# Substitutions in a nanobody against acyl-CoA-binding protein

The target was a eukaryotic acyl-CoA-binding protein.

Target sequence: MSLQEKFDQAAANVKNLKALPTYAQLLNLYAHFKQATVGDADPANRPGLLDLKGKAKFDAWHKLAGTSKEDAQKAYIEIVEGLIASIGLKE

Starting nanobody, numbered sequentially along the chain: QVQLVESGGALVQPGGSLRLSCAASGFILSDYANRWYRQAPGKEREWVAGMSDILDLTSYEDSVKGRFTISRDDARNTVYLQMNSLKPEDTAVYYCNVDADEEYWGQGTQVTVSS

Predicted structure:
Amino acid sequence: MSLQEKFDQAAANVKNLKALPTYAQLLNLYAHFKQATVGDADPANRPGLLDLKGKAKFDAWHKLAGTSKEDAQKAYIEIVEGLIASIGLKE
Amino acid sequence: QVQLVESGGALVQPGGSLRLSCAASGFILSDYANRWYRQAPGKEREWVAGMSDILDLTSYEDSVKGRFTISRDDARNTVYLQMNSLKPEDTAVYYCNVDADEEYWGQGTQVTVSS
Repeated sequence: MSLQEKFDQAAANVKNLKALPTYAQLLNLYAHFKQATVGDADPANRPGLLDLKGKAKFDAWHKLAGTSKEDAQKAYIEIVEGLIASIGLKE
Repeated sequence: QVQLVESGGALVQPGGSLRLSCAASGFILSDYANRWYRQAPGKEREWVAGMSDILDLTSYEDSVKGRFTISRDDARNTVYLQMNSLKPEDTAVYYCNVDADEEYWGQGTQVTVSS
């Protein structure tokens, strides 16, 4: 399978985890997915003071600045594989 | 000061429906991960359902999928568990859980499914 195909499968597997990942794991997944699909977060788009969830998501993504999309895909796949090992997949 | 208060637990006949509520104060539920757990007599606490807007995920334990629905009313800062087609094996104390920098738990509400 190509890297892109592995990345797409990993994203699909997140939807099939046996339980909801932790808050920290959810942010880490979000950040790597955004870095892999969009690239570096734009500081001009940081959400305002009242949007604590949006700020947490943006700040997690922004910490990955400088990581190539390819490297972010690889990291995302490894993170999802780790979650499958610890949480398990449905079925 | 953070508080989670569950309500809505009752005695109900098999096949019945019930809606549990968990009202939160001291934080905003939609910022974090929200979960329901349950604990039947003599058994370990088990996860039932969870939701988070971080990845727009909603997930259910297999035995409740299709029967239970987790939802949230952000204006009331309250998370719900709608339970349909209840079975005797759903009998348990149901706990609200919020996963943030730390985990927070409510006191539980008793659901009993019996004829």

All structures and changes in binding described here were predicted by a computational model, not measured.

## Step 1: I54F

In the starting design, the first baseline, I54 of CDR2 nestled among the target's Y23, L26, L27 and K53. After I54F, the predicted affinity for the target was far lower. The model could not place the variant reliably, which suggested that a rigid aromatic ring was too bulky for this largely hydrophobic site. I54 stayed.

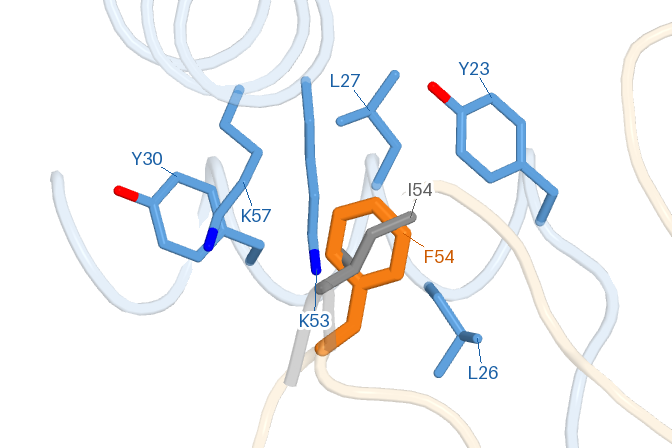
I54F near the target's Y23, L26, L27 and K53, with the old side chain gray, the new one orange and target residues blue. Each close-up shows one of several predicted models, with close polar atoms joined by dashes; the text follows the consensus of the predictions, so the two can differ.

## Step 2: T58I

T58, also in CDR2, had no consistent contact with the target. T58I was a probable improvement in predicted binding and entered the baseline. Isoleucine formed no stable contact either, so the interface offered no explanation for the gain.

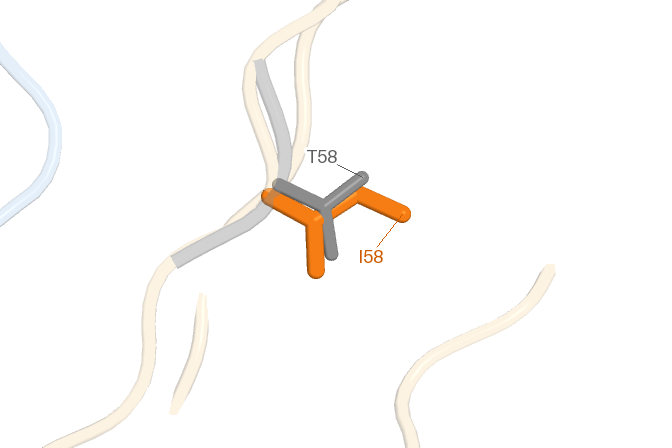
T58I, with no target residue near enough to draw.

## Step 3: G50F

The nanobody's G50, in CDR2, only grazed the target's L20. According to the prediction, G50F made the binder much worse at holding the target. No dependable binding arrangement emerged. Glycine has no side chain, and that empty space may have let L20 approach closely, so G50 was kept.

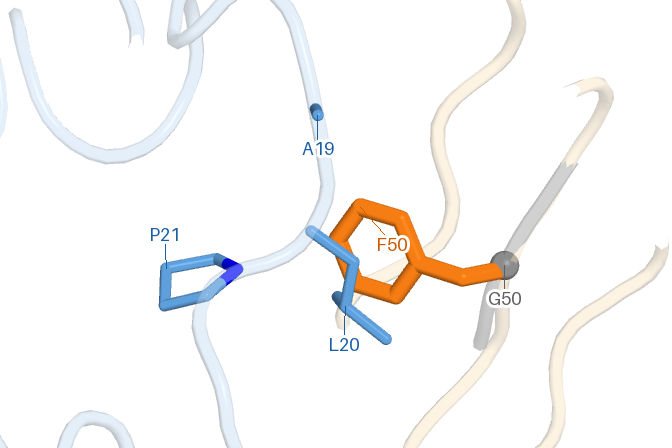
G50F laid onto the baseline's pose, beside the target's A19, L20 and P21.

## Step 4: A33V

A33 in CDR1 lay just within reach of the target's L20, Y23 and L26. After A33V, the computed affinity was higher. Valine packed against Y23, as did the nanobody's D101, a new contact from CDR3. The two added methyl groups probably filled a small gap beside the tyrosine ring. V33 joined I58 in the baseline.

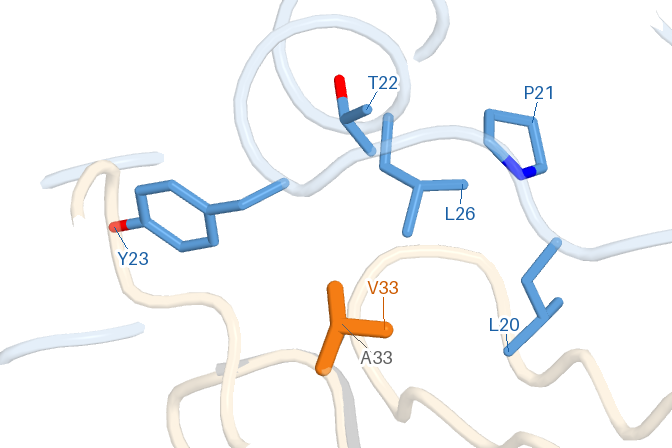
A33V among the target's L20, P21, T22, Y23 and L26.

## Step 5: V33I

The newly installed V33 rested against the target's Y23. For V33I, the model indicated a probable impairment, and a large one. Isoleucine touched more of the target, reaching T22 and L26 as well as Y23, but more contact need not mean a better fit. Alanine apparently underfilled this space and isoleucine crowded it. Valine remained.

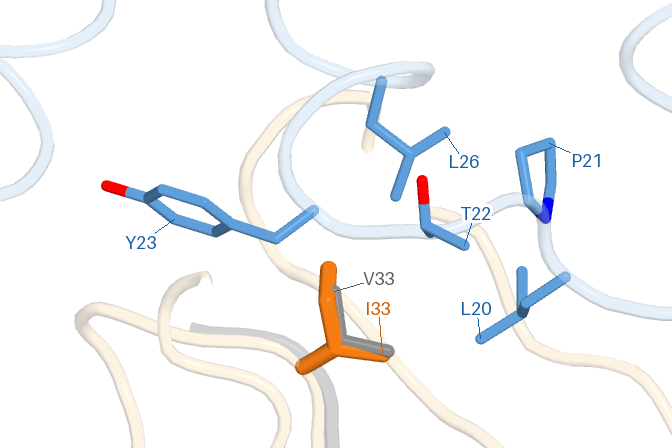
V33I with the target's T22, Y23 and L26 nearby.

## Step 6: E103Q

E103 in CDR3 did not regularly meet the target. The prediction was that E103Q left the binder about as good at holding the target as before. Glutamine also stayed clear, so removing this negative charge probably mattered little to the interface. The baseline kept E103.

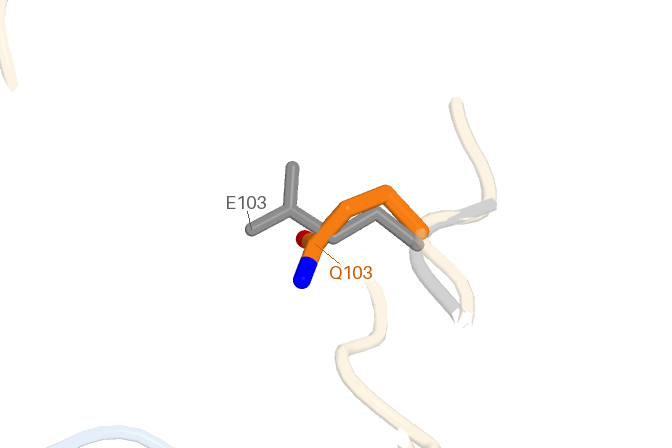
E103Q, with no target residue within drawing distance.

## Step 7: I28K

I28 in CDR1 had no lasting contact with the target. After I28K, the modelled affinity rose, and the substitution was carried forward. Lysine made no lasting contact of its own, but the backbone of the nanobody's I54 gained a hydrogen bond to the target's K57. The benefit may have been indirect, through a small shift in how the loops sat.

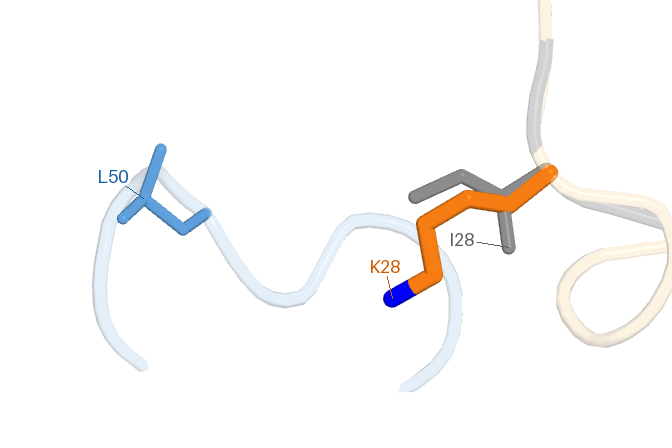
I28K and the target's L50.

## Step 8: D31E

D31 in CDR1 lay against the target's K53, close to the like charge of the target's D51. D31E was a probable impairment to predicted binding. Glutamate touched the target's L52 and K53, while the nanobody's S59 lost its packing on the target's A19. The longer side chain may have nudged the binder enough to loosen another part of the interface. D31 was retained.

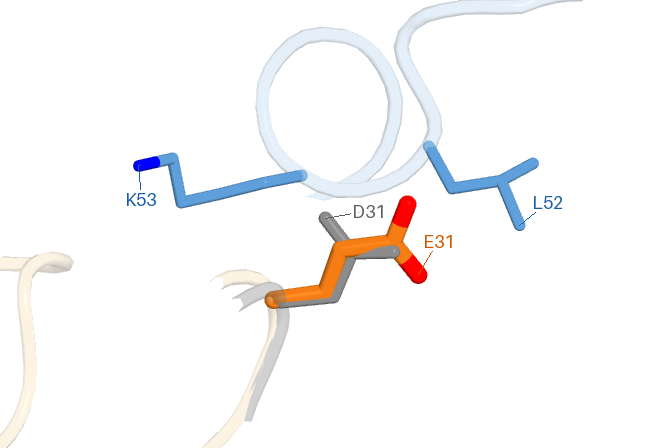
D31E beside the target's L52 and K53.

## Step 9: Y32D

Y32 in CDR1 leaned on the target's Y23. According to the model, Y32D greatly weakened the binder's hold. Aspartate formed a salt bridge with the target's K53 but gave up the Y23 contact. The nanobody's D101 also came away from Y23, and its I54 lost both the packing on K53 and the hydrogen bond to the target's K57. One charge pair seemed a poor trade for an aromatic ring and the contacts it may have supported. Y32 stayed.

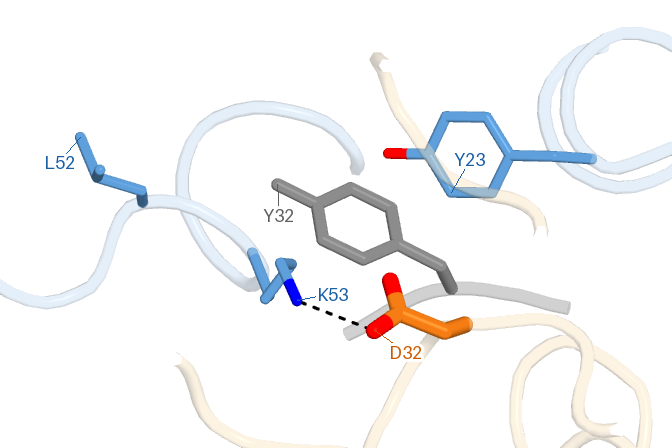
Y32D near the target's Y23, L52 and K53.

## Step 10: M51V

M51 in CDR2 only brushed the target's L20. After M51V, the predicted affinity was about the same. Valine touched L20 just as lightly, suggesting that neither hydrophobic side chain contributed much to the interface. The substitution was not adopted.

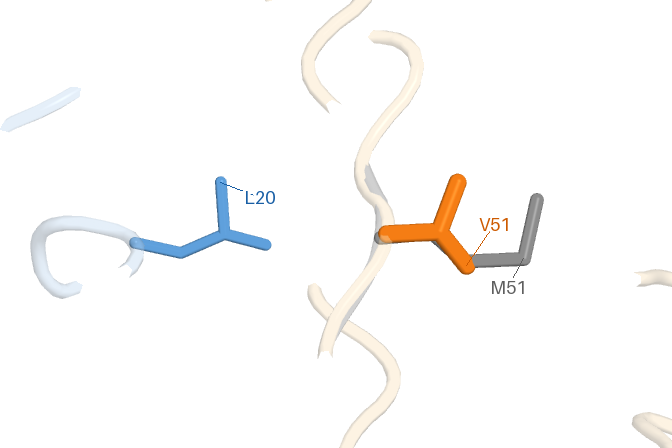
M51V and the target's L20.

## Step 11: L57P

The nanobody's L57, in CDR2, packed against the target's K15 and L20. L57P registered in the model as a probable severe impairment. Proline kept the L20 contact but lost K15, and the nanobody's V33 now also rested on L20. Proline has less reach than leucine and restricts the backbone, and either could have spoiled the loop's fit. The baseline kept leucine.

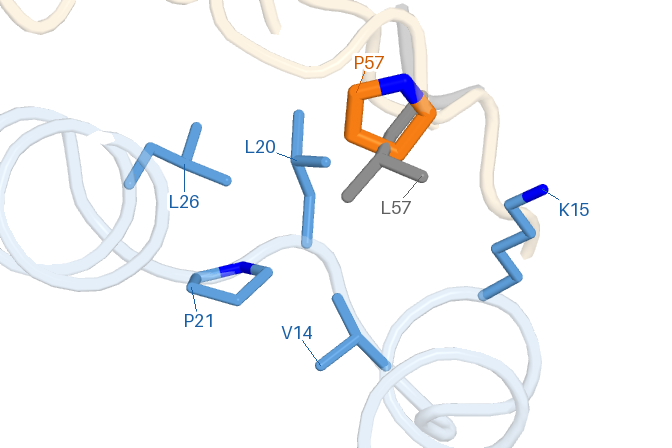
L57P near the target's V14, K15, L20, P21 and L26.

## Step 12: I58M

In the current baseline, the nanobody's I58 skimmed the target's L20 and K90. By the prediction, I58M made the binder no better or worse at holding the target. Methionine made the same faint contacts, so this peripheral position seemed to accept either hydrophobic shape. I58 remained.

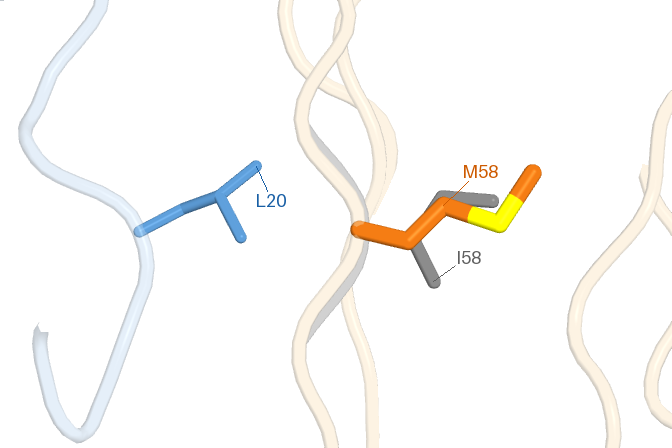
I58M and the target's L20.

## Step 13: G50V

The nanobody's G50 still made only glancing contact with the target's L20. After G50V, the computed affinity was far lower. As with phenylalanine, the model found no convincing placement. Even a modest branched side chain appeared to be too much here, although a need for glycine's backbone flexibility would also fit both results. G50 stayed.

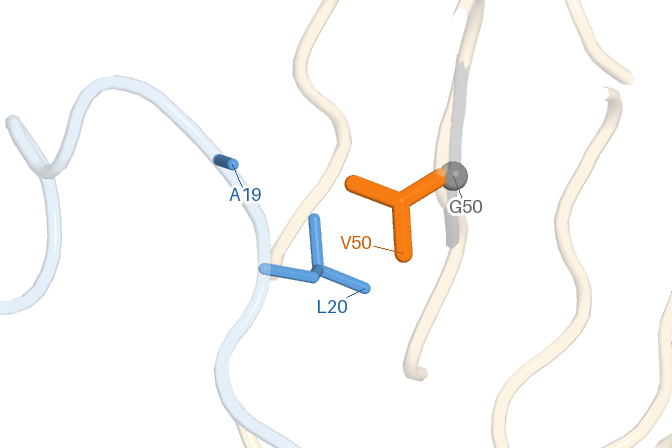
G50V laid onto the baseline's pose, next to the target's A19 and L20.

## Step 14: D31Y

The nanobody's D31 still sat against the target's K53 and near its acidic D51. D31Y was a probable setback for modelled binding. Tyrosine hydrogen-bonded to the backbone of the target's L50 and packed on its L52 and K53, but the nanobody's I54 lost its contacts with the target's K53 and K57. Like glutamate, this larger residue reached L52 while a contact elsewhere gave way. Shortness perhaps mattered more than relieving charge repulsion, and D31 was kept.

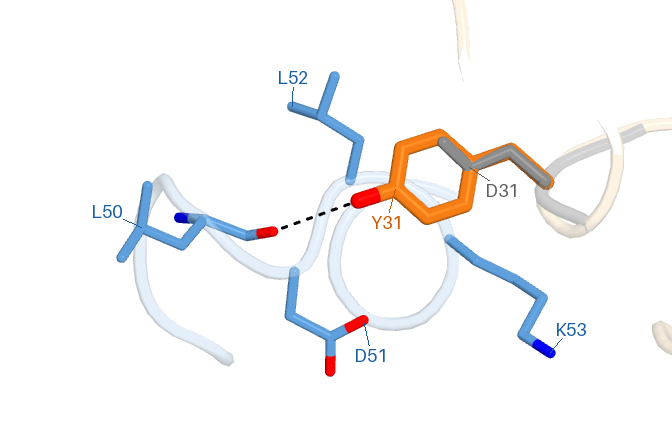
D31Y alongside the target's L50, D51, L52 and K53.

## Step 15: A100L

A100 in CDR3 lay at the fringe of the target's Y23. According to the prediction, A100L left the binder far less able to hold the target. Leucine engaged Y23 no more closely. The nanobody's S59 gained a hydrogen bond to the target's K90 but lost one to the K18 backbone, along with its packing on A19. The extra bulk may have shifted the binder, though the contacts did not show how. A100 was retained.

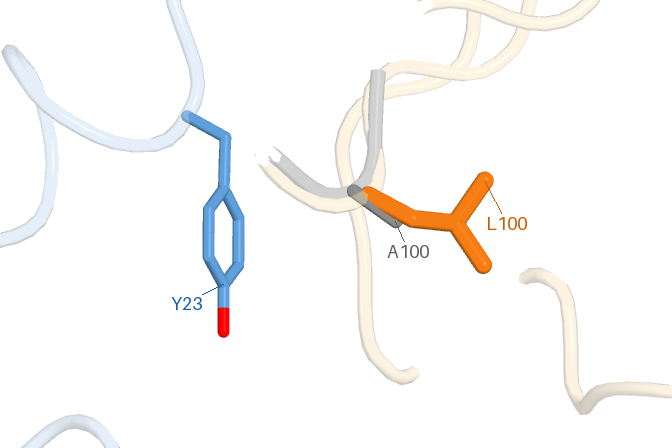
A100L and the target's Y23.

## Step 16: D99P

D99 in CDR3 packed on the target's Y23 and hydrogen-bonded to its backbone. After D99P, the predicted affinity fell sharply, and no reliable complex was obtained. Proline lacks aspartate's hydrogen-bonding side chain and may also have distorted CDR3. The baseline was unchanged.

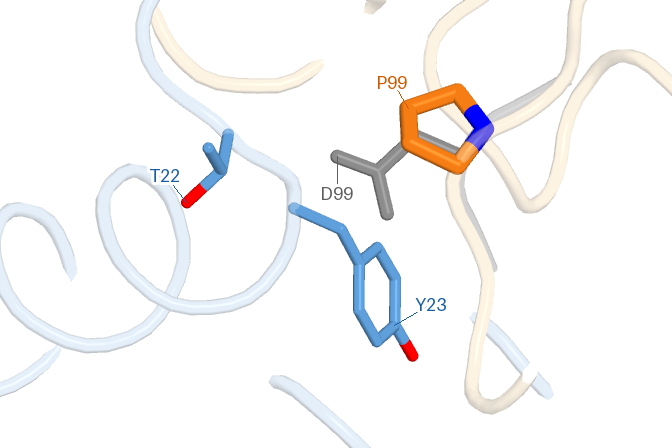
D99P laid onto the baseline's pose, by the target's T22 and Y23.

## The final design

The best design combined T58I, A33V and I28K. Its predicted binding was far better than that of the starting nanobody, and the model was confident in its interface.

Final sequence: QVQLVESGGALVQPGGSLRLSCAASGFKLSDYVNRWYRQAPGKEREWVAGMSDILDLISYEDSVKGRFTISRDDARNTVYLQMNSLKPEDTAVYYCNVDADEEYWGQGTQVTVSS

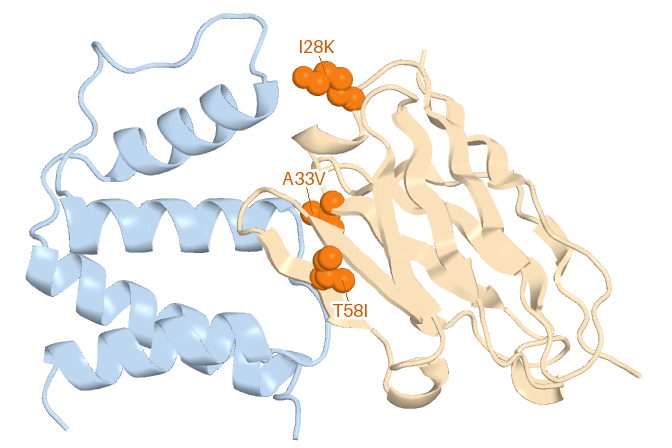
The whole final complex, with the target pale blue, the nanobody pale orange and side chains that differ from the start as orange spheres.

## What the predictions favored

The target's Y23 was the hub of the modelled interface, contacted by the nanobody's Y32, V33, I54, D99 and D101. Around it, the predictions favored an aromatic ring at 32, valine over alanine or isoleucine at 33, isoleucine over phenylalanine at 54, and a hydrogen-bonding aspartate over proline at 99.

CDR2 supplied further hydrophobic packing, with L55 on the target's L26, L29 and Y30, and L57 on its K15 and L20. The nanobody's D53 formed a salt bridge with the target's K53, while R35, W47 and S59 engaged the target's loop from K18 to P21. Of these positions only 57 was varied, and leucine was preferred to proline.

Away from the main contacts, the model favored lysine at the nanobody's position 28 and isoleucine or methionine at 58, for reasons that remained unclear. It was indifferent to the substitutions tried at 51 and 103.

The predictions argued against adding bulk at the nanobody's D31, G50 or A100, placing proline at 57 or 99, and trading the Y32 ring for a salt bridge. They favored side chains sized to the available space, since new contacts often came at the cost of existing ones.